# Reading a binder interface on Gp27, one step at a time

The residue to watch on Gp27 is an arginine on one of its strands. It offers a positive charge and a long side chain that an aromatic ring can lie against, and hydrophobic residues sit close by. The binder is a 94-residue minibinder. The structures and every effect on binding described here came out of a prediction model; none was measured in a laboratory.

Target, Gp27: MIKIPVELDEEKKTVELEYVDVQFLACLSKFSGNKFSPKKTYSLTAKDVSEHLGIDISSAYEIANEAVHTFVGLAFIFKEDGKEQFSKFMLRCMLRPPENEEDVIAEFMFSEQGCRCLPMMVNAAVDALKEKQS

Starting binder: HLPEPPKSPEEYIEAAKEYYGDKAKEFDVEMFKEQSIEEQIKYVEEAIENKKEQGYSPDVFLKDPDGTKRYYSPQSPLEDLEELLAELKEKLAQ

Modelled complex:
């Protein structure tokens, strides 16, 4: 289990993730050039996952598929204006087994709260993978 | 074996603490059960009705025979579920 930081409205928490979940988060660094938006649909091809992680194309879908099962279950309970609030990390996703490397294997949208947490989570995931490789 | 949908935001918070905590990965196989198009339509129709009545829907997990999986959260707009339903009905009509 790898601890990944999550910060919402000055509350600092951690979520414990499996290696494959951390690999998936690291792939989202593909989108780091812009702010994450709850209005945008993000996508990964088998090639995107393979190139970003330095792994075989045949493993890309399995990583995405296993990680999505984790993240569709992820939710935040946090305080806002003195009242408990609830938000899911993911709004929607689609997974599709690829026939070739250029196929989109995952599409996803994140909640507003998910988008706020993602930069810290992605950076921590990238750092965590570097530590494992060294 | 999905639980009965929450009827209010407060009920959803309590269900989320119980259901989605550290147990979410244990229900992975049950989340994306394979379904016929007819089963998917019925499931989405029920989710739309719950959302209209209660303002929240259950998590919607769909799996096609070709292996495609789709997830719509309780926070998904009603319009998105209605669009999904239309797509499924068009696919059935083919």
């Amino acid at each position: 289990m790898i601890k990944i930081p999550v910060e919402l409205d000055e509350e600092k928490k951690t979520v414990e993730l499996e290696y494959v979940d951390v690999q998936f988060l690291a792939c989202l660094s593909k989108f780091s050039g812009n702010k994450f938006s709850p209005k945008k649909t993000y996508s990964l091809t088998a090639k995107d996952v393979s190139e970003h992680l330095g792994i075989d194309i045949s493993s890309a879908y399995e990583i995405a598929n296993e990680a999505v099962h984790t993240f569709v279950g992820l939710a935040f309970i946090f305080k806002e204006d003195g009242k408990e609030q609830f938000s899911k990390f993911m709004l929607r996703c689609m997974l599709r087994p690829p026939e070739n490397e250029e196929d989109v294997i995952a599409e996803f949208m994140f909640s507003e709260q998910g988008c706020r947490c993602l930069p810290m989570m992605v950076n921590a995931a990238v750092d965590a993978l570097k530590e494992k490789q060294s | 074996h999905l639980p009965e949908p929450p009827k209010s935001p407060e009920e959803y918070i309590e269900a989320a603490k119980e259901y989605y905590g550290d147990k979410a990965k244990e229900f992975d196989v049950e989340m994306f059960k394979e379904q016929s198009i007819e089963e998917q339509i019925k499931y989405v129709e029920e989710a739309i009705e719950n959302k209209k009545e209660q303002g929240y829907s259950p998590d919607v997990f769909l799996k096609d025979p070709d292996g495609t999986k789709r997830y719509y959260s309780p926070q998904s707009p009603l319009e998105d579920l209605e669009e999904l339903l239309a797509e499924l009905k068009e696919k059935l009509a083919q």

That arginine is the target's Arg92. In the starting model, the binder's Tyr71 and Tyr72 packed on it and Asp80 formed a salt bridge with it. Each step below was compared with the running best, which at first was the starting design.

## 1. Positions 13, 25, 69 and 75

The changes were valine in place of Ile13, isoleucine in place of Lys25, glutamate in place of Lys69 and glutamate in place of Gln75. In this variant, recognition of the target was predicted to be about intact, so the running best stayed as it was.

On helix 1, Ile13 had packed on the target's Ile77, Glu84 and Gln85, and the smaller valine made only light contact there. Isoleucine at 25 gave up a salt bridge with the target's Asp21 and a hydrogen bond to its Thr70. Glu69, on strand 3, still hydrogen-bonded to Asn65 and His69, and Glu75 kept its bonds to Ser87 and the backbone of Lys88. Those surviving polar contacts may have offset the losses on the helices.

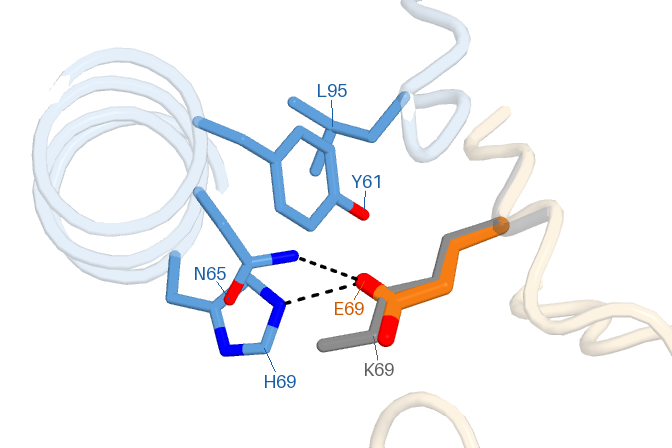
Close-up of glutamate (orange) in place of Lys69 (gray), with the target's Tyr61, Asn65, His69 and Leu95 in blue. Dashes in these pictures mark polar contacts in a single prediction; the text goes by what most predictions agree on, which may be fewer bonds.

## 2. Positions 69, 71, 73 and 75

The changes were phenylalanine in place of Lys69, isoleucine in place of Tyr71, aspartate in place of Ser73 and aspartate in place of Gln75. In simulations of the complex, this variant was predicted to bind far less favorably than the running best, which was kept.

The model gave no reliable placement, so there are no new contacts to compare. At stake were Tyr71's packing on Val72, Arg92 and Cys93, its hydrogen bond to Lys88, and the bonds from Ser73 to Leu91 and from Gln75 to Ser87 and Lys88. Isoleucine has neither the ring nor the hydroxyl of tyrosine, which may have contributed, but the four changes can't be separated.

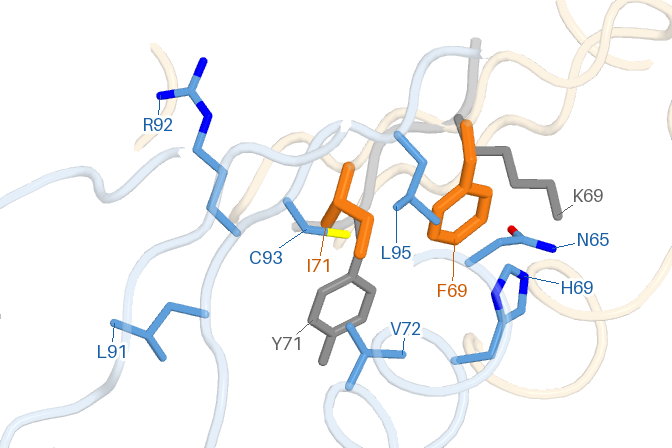
Close-up of phenylalanine in place of Lys69 and isoleucine in place of Tyr71, with the target's His69, Val72, Arg92, Cys93 and Leu95 among the residues drawn.

## 3. Positions 16, 17 and 76

The changes were serine in place of Ala16, threonine in place of Lys17 and proline in place of Ser76. If the binder took these on, its engagement with the target would likely be severely impaired, and they were dropped.

Again the model could not settle on a pose. Before, Ala16 had packed on Phe86, while Lys17, its neighbor on helix 1, packed on Ile77 and paired with Glu84. Ser76 had only grazed Leu91. Threonine carries no charge to answer Glu84, a possible part of the loss, though proline's rigidity in the loop could matter just as much.

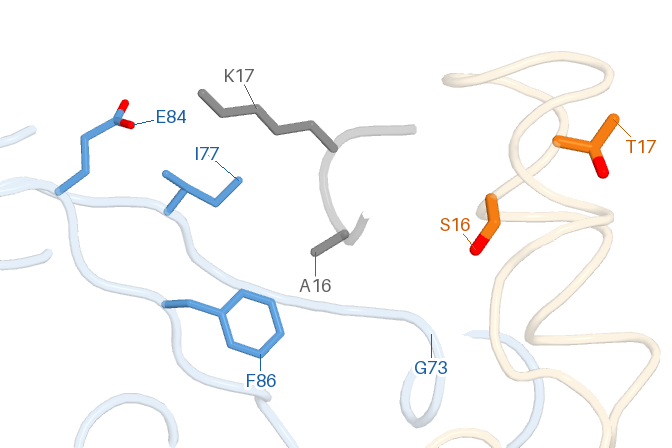
Close-up of threonine in place of Lys17 and serine in place of Ala16, laid onto the earlier design's pose, with the target's Gly73, Ile77, Glu84 and Phe86.

## 4. Positions 68, 71 and 75

The changes were serine in place of Thr68, phenylalanine in place of Tyr71 and serine in place of Gln75. Binding after these changes was predicted to be weaker, and the running best held.

Phe71 still packed on Val72, Arg92 and Cys93 and kept its backbone pairing with Cys93, but the hydrogen bond to Lys88 was gone. Ser75 lost its bonds to Ser87 and the Lys88 backbone, leaving a faint touch on Leu91. Ser68 no longer packed on Met94. The missing polar contacts are the likeliest reason, with the share of each unknown.

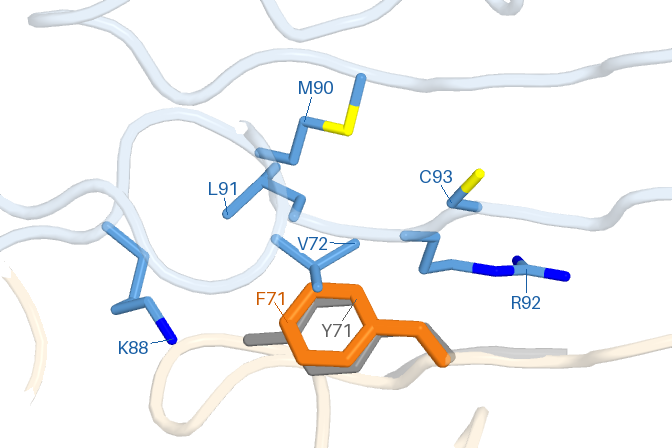
Close-up of phenylalanine in place of Tyr71, with the target's Val72, Lys88, Met90, Leu91, Arg92 and Cys93.

## 5. Positions 3, 5, 19 and 27

The changes were leucine in place of Pro3, isoleucine in place of Pro5, glutamine in place of Tyr19 and tyrosine in place of Phe27. Binding to the target under these changes was predicted to be improved, and all four were carried forward.

None of the old residues had a steady contact. Leu3 now packed on Leu8, Glu11, Lys13 and Phe76, Ile5 packed on Val6 and Lys13, and Gln19's side chain hydrogen-bonded to the backbone of Phe86. Tyr27 still touched nothing. The pose shifted, costing Lys17 and Lys25 their salt bridges. The new hydrophobic contact near the binder's start probably outweighed that.

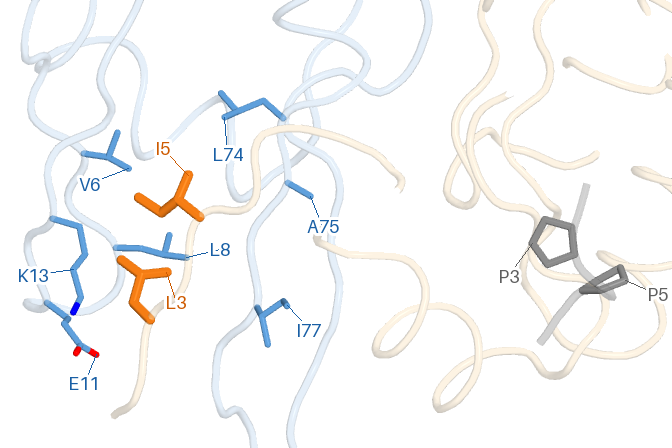
Close-up of leucine in place of Pro3 and isoleucine in place of Pro5, with the old binder laid onto the new pose and the target's Val6, Leu8, Glu11, Lys13 and Ile77 among the residues drawn.

## 6. Positions 3, 6, 71 and 74

The changes were lysine in place of Leu3, histidine in place of Pro6, glutamate in place of Tyr71 and alanine in place of Pro74. In this variant, recognition of the target was predicted to be much poorer, so the design from step 5 remained the running best.

With no dependable pose, only the old contacts can be read: Leu3 on its hydrophobic patch, Pro6 on Ala75 and Ile77, Tyr71 on Val72, Arg92 and Cys93, and Pro74 on Lys88. Glutamate has no ring to replace tyrosine's packing, one plausible cause among four.

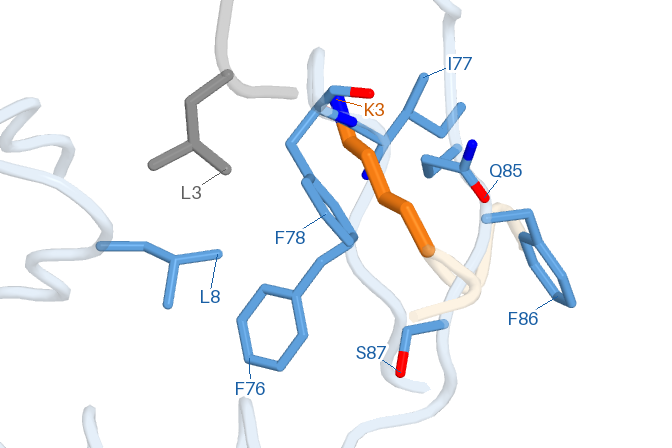
Close-up of lysine in place of Leu3, laid onto the earlier design's pose, with the target's Leu8, Phe76, Ile77, Phe78 and Phe86 among the residues drawn.

## 7. Positions 1, 20, 74 and 75

The changes were glutamate in place of His1, isoleucine in place of Tyr20, glutamine in place of Pro74 and serine in place of Gln75. In simulations of the complex, this variant was predicted to bind less favorably than the running best, which stood.

Glu1 traded packing on Asp9 for backbone pairing with Lys79. Gln74 moved from Lys88 to Phe86. Ile20, however, lost tyrosine's packing on Phe86, and Ser75 again lost the contacts with Ser87 and Lys88. Those two losses may have outweighed the gains, which included new packing by Leu2.

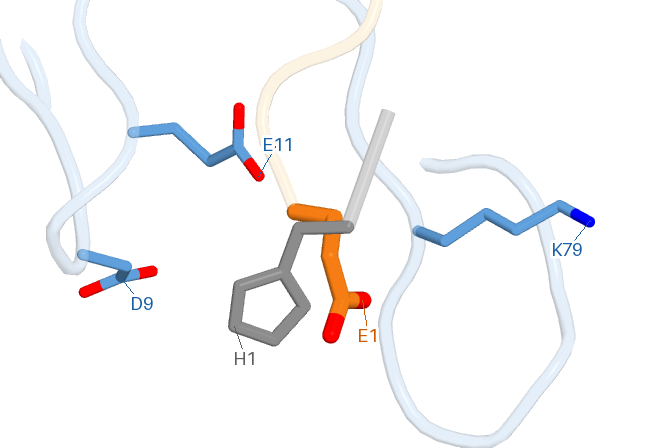
Close-up of glutamate in place of His1, with the target's Asp9, Glu11 and Lys79.

## 8. Positions 3, 72 and 73

The changes were arginine in place of Leu3, alanine in place of Tyr72 and glutamine in place of Ser73. If the binder took these on, its engagement with the target would likely be severely impaired, so none was kept.

The predicted pose was unreliable. Tyr72 had packed on Arg92, and Ser73 had packed on Lys88 and Leu91 while bonding to Leu91. Alanine is too small to replace the ring against Arg92, which may be part of the answer.

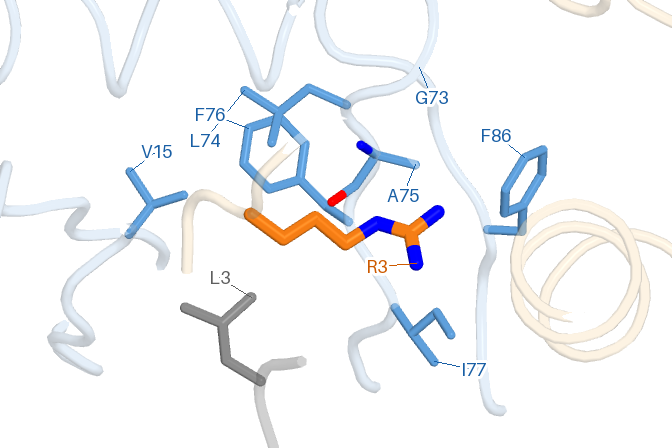
Close-up of arginine in place of Leu3, laid onto the earlier design's pose, with the target's Val15, Leu74, Ala75, Phe76 and Ile77 among the residues drawn.

## 9. Positions 4, 15, 72 and 77

The changes were glutamine in place of Glu4, serine in place of Ala15, phenylalanine in place of Tyr72 and aspartate in place of Pro77. Binding after these changes was predicted to be weaker, and the running best was unchanged.

Phe72 still packed on Arg92, and position 77 touched nothing before or after. The losses were at Ile77 of the target, where Glu4 had paired through its backbone and Ala15 had packed. Losing both probably hurt, even though Gln4 removed a negative charge that had sat near Glu84.

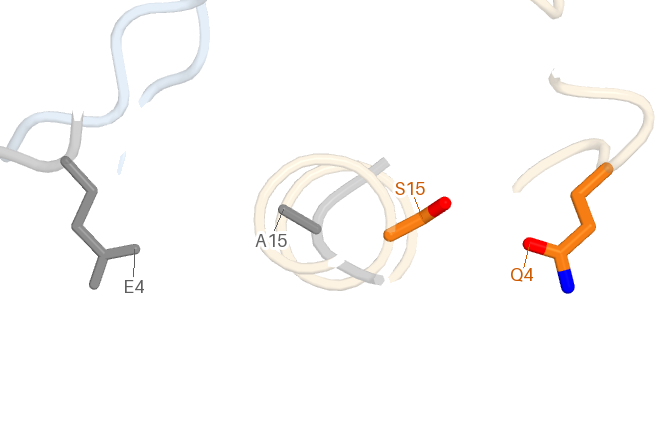
Close-up of glutamine in place of Glu4 and serine in place of Ala15, with the old binder laid onto the new pose and no target residue close enough to be drawn.

## 10. Positions 3, 15, 31 and 59

The changes were arginine in place of Leu3, tryptophan in place of Ala15, phenylalanine in place of Met31 and glutamate in place of Asp59. Binding to the target under these changes was predicted to be about preserved, so nothing was carried forward.

Positions 3, 15 and 31 all lost their contacts, and Glu59 merely brushed Lys88, where Asp59 had formed a salt bridge. But the pose shifted: Lys17 regained its salt bridge with Glu84 and its packing on Ile77, and Tyr27 reached Val72. These may have compensated.

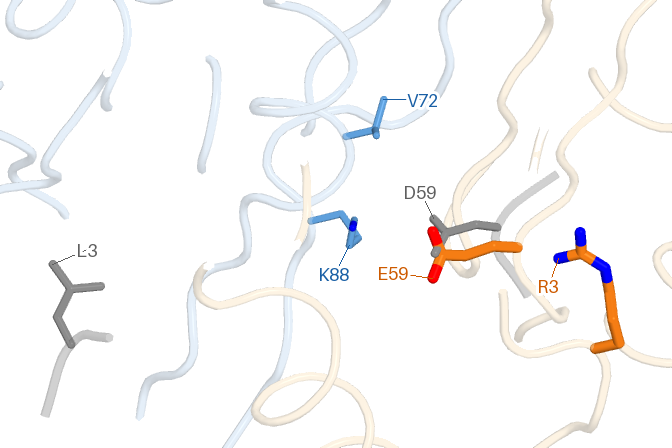
Close-up of arginine in place of Leu3 and glutamate in place of Asp59, with the old binder laid onto the new pose and the target's Val72 and Lys88.

## 11. Positions 3, 7, 61 and 70

The changes were tyrosine in place of Leu3, arginine in place of Lys7, asparagine in place of Phe61 and glutamate in place of Arg70. In this variant, recognition of the target was predicted to be poorer, and the running best stayed.

Tyr3 moved to Ile77 and Phe78, Arg7 gained a bond to the backbone of Glu16, and Glu70 packed on Met94. Asn61 lost phenylalanine's packing on Val72. A polar side chain suits that valine poorly, which may explain some of the drop.

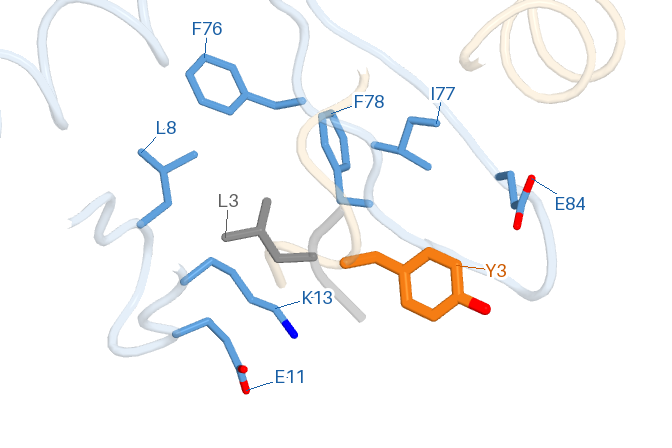
Close-up of tyrosine in place of Leu3, with the target's Leu8, Glu11, Lys13, Phe76, Ile77 and Phe78 among the residues drawn.

## 12. Positions 71, 72 and 80

The changes were arginine in place of Tyr71, glutamate in place of Tyr72 and asparagine in place of Asp80. In simulations of the complex, this variant was predicted to bind far less favorably than the running best, which was retained.

All three had met Arg92, the tyrosines by packing and Asp80 by a salt bridge. No trustworthy pose came back. Arginine at 71 would bring positive charge toward Arg92 while neutral asparagine gave up the salt bridge, a plausible cause that can't be separated from the rest.

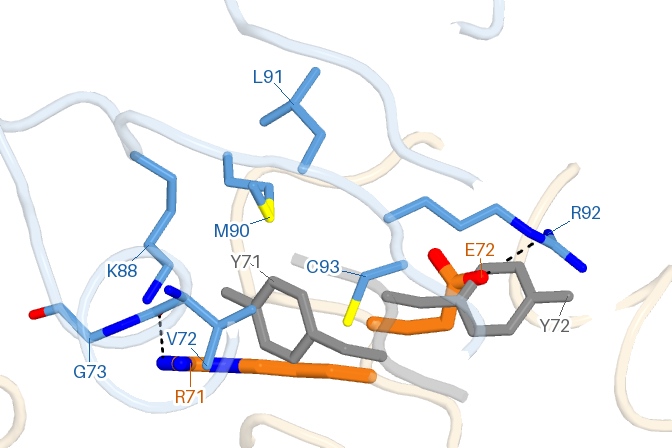
Close-up of arginine in place of Tyr71 and glutamate in place of Tyr72, with the target's Val72, Lys88, Leu91, Arg92 and Cys93 among the residues drawn.

## 13. Positions 31, 71 and 75

The changes were phenylalanine in place of Met31, phenylalanine in place of Tyr71 and serine in place of Gln75. If the binder took these on, its engagement with the target would likely be impaired, so they were set aside.

Phe71 kept every contact Tyr71 had in the running best. Phe31 held His69 but lost Val72. Ser75 lost its packing on Ser87 and its bond to the Lys88 backbone. Serine's shorter side chain is a reasonable suspect.

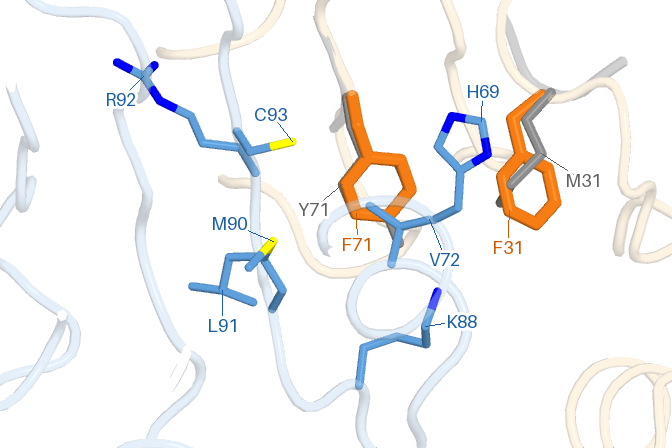
Close-up of phenylalanine in place of Tyr71 and of Met31, with the target's His69, Val72, Lys88, Arg92 and Cys93 among the residues drawn.

## 14. Positions 2, 6, 32 and 75

The changes were phenylalanine in place of Leu2, glutamate in place of Pro6, threonine in place of Phe32 and glutamate in place of Gln75. Binding after these changes was predicted to be much weaker, and the running best held.

Phe2 gained packing on Phe78, Glu6 gained backbone pairing with Ala75, and Glu75 kept its contacts. Thr32 lost the ring's packing on His69, and Tyr71 lost Arg92. The missing ring may have hurt, but these contacts don't account for so large a drop.

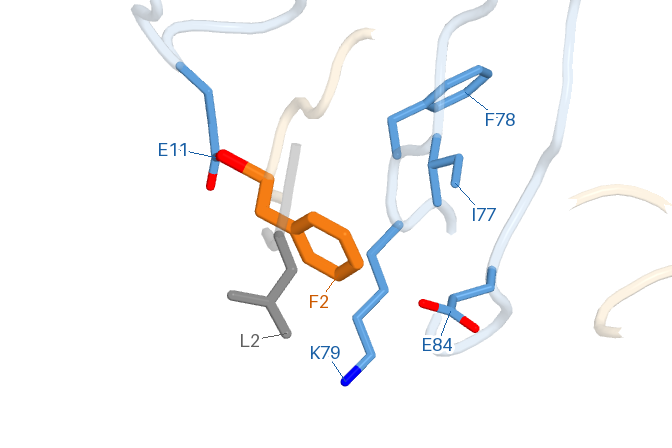
Close-up of phenylalanine in place of Leu2, with the target's Glu11, Ile77, Phe78, Lys79 and Glu84.

## 15. Positions 1, 69 and 76

The changes were glutamine in place of His1, leucine in place of Lys69 and valine in place of Ser76. Binding to the target under these changes was predicted to be improved, and all three joined the running best.

Gln1 packed on Glu11 and paired with the backbone of Lys79. Leu69 gave up hydrogen bonds to Asn65 and His69 but kept its backbone pairing with, and packing on, Leu95. Val76 swapped a bond to the Leu91 backbone for packing on Arg92. Leu2 also packed on Leu8, Lys13 and Phe76. Added hydrophobic contact may be the reason, though no single change can claim it.

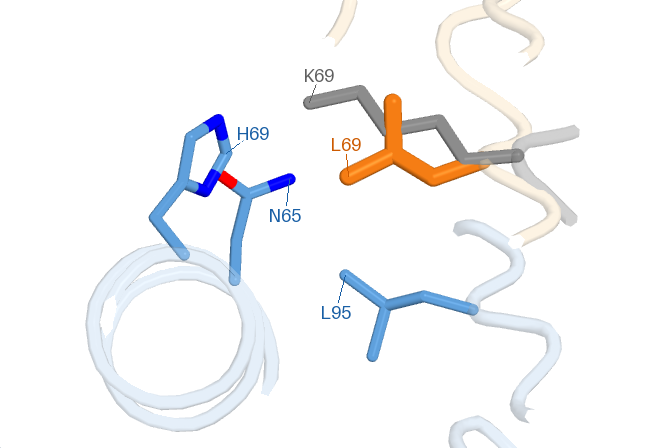
Close-up of leucine in place of Lys69, with the target's Asn65, His69 and Leu95.

## 16. Positions 31, 69 and 75

The changes were leucine in place of Met31, tyrosine in place of Leu69 and arginine in place of Gln75. In this variant, recognition of the target was predicted to be much poorer, so the design from step 15 stayed the running best.

Tyr69 kept both contacts with Leu95. Leu31 lost His69. Arg75 turned to Gln85 and the Phe86 backbone, abandoning Ser87, Lys88 and Leu91. A positive side chain is a poor match for neighboring Lys88, which may have contributed.

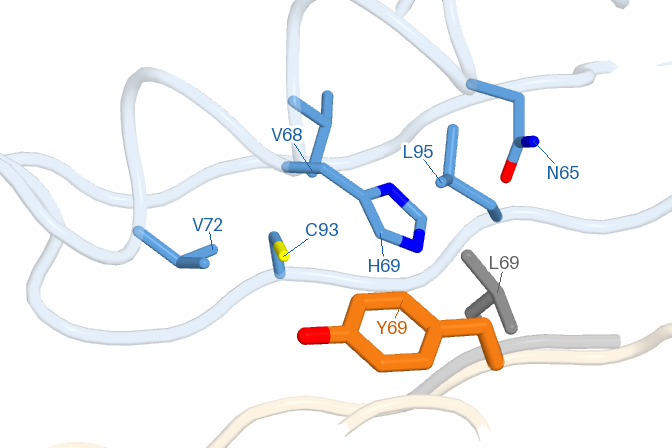
Close-up of tyrosine in place of Leu69, with the target's Asn65, His69, Val72, Cys93 and Leu95 among the residues drawn.

## 17. Positions 4, 7, 32 and 75

The changes were serine in place of Glu4, arginine in place of Lys7, leucine in place of Phe32 and asparagine in place of Gln75. In simulations of the complex, this variant was predicted to bind less favorably than the running best, which was kept.

Ser4 lost Ile77, Arg7 lost Val15, Leu74 and the Glu16 backbone, and Leu32 lost Val68, His69 and Val72. Asn75 still bonded to the Lys88 backbone but no longer packed on Lys88 or Leu91. The pose shift restored Lys17's salt bridge with Glu84, apparently too little to offset so many lost contacts.

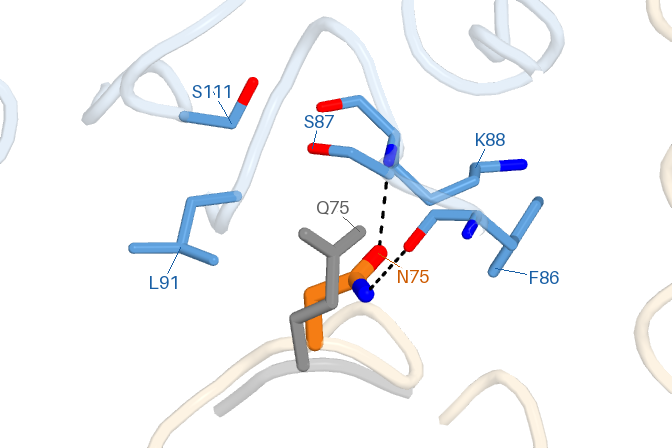
Close-up of asparagine in place of Gln75, with the target's Phe86, Ser87, Lys88, Leu91 and Ser111.

## What this target wants from a binder

The overall best was the design from step 15, predicted to bind better than the start. It carries seven changes: Gln1, Leu3, Ile5, Gln19, Tyr27, Leu69 and Val76.

Final binder: QLLEIPKSPEEYIEAAKEQYGDKAKEYDVEMFKEQSIEEQIKYVEEAIENKKEQGYSPDVFLKDPDGTLRYYSPQVPLEDLEELLAELKEKLAQ

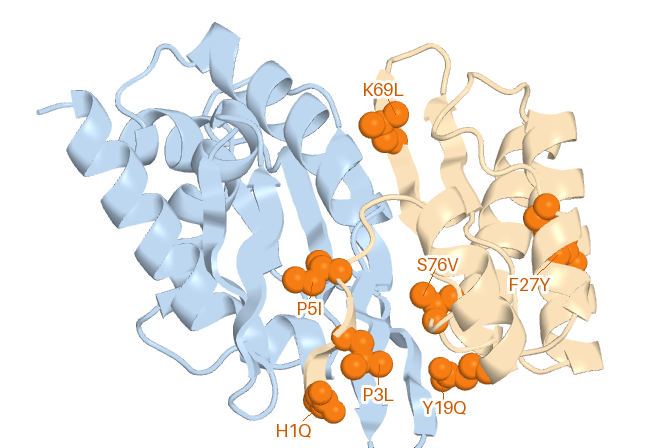
The whole final complex, with the target in pale blue, the binder in pale orange and the side chains that differ from the start as orange spheres.

The predictions favor an aromatic residue at 71 and 72, facing Arg92, with an acid at 80 to pair with it. Tyrosine at 71 was never improved on: isoleucine, glutamate and arginine all sat in variants predicted to fall far, phenylalanine in milder losses. At 72, phenylalanine kept the packing.

Position 75 favors glutamine, long enough to reach Ser87 and the Lys88 backbone. Serine, asparagine, aspartate and arginine all came with predicted losses; glutamate kept the contacts, but its variants had mixed fortunes.

Near the binder's start, hydrophobic side chains at 2, 3 and 5 suit the patch around Leu8, Val6 and Phe76. Position 3 is less certain, since arginine there once came with no overall loss. Aromatic residues at 20, 32 and 61 also look worth keeping, against Phe86, His69 and Val72.

Position 69 seems to depend more on backbone pairing with Leu95 than on one side chain: leucine came with a predicted gain and glutamate with no clear change, while phenylalanine and tyrosine appeared only in poor combinations. Because changes were always made together, these are leanings, not isolated effects. The clearest things to avoid, as the predictions have it, are losing the ring at 71 and shortening the side chain at 75.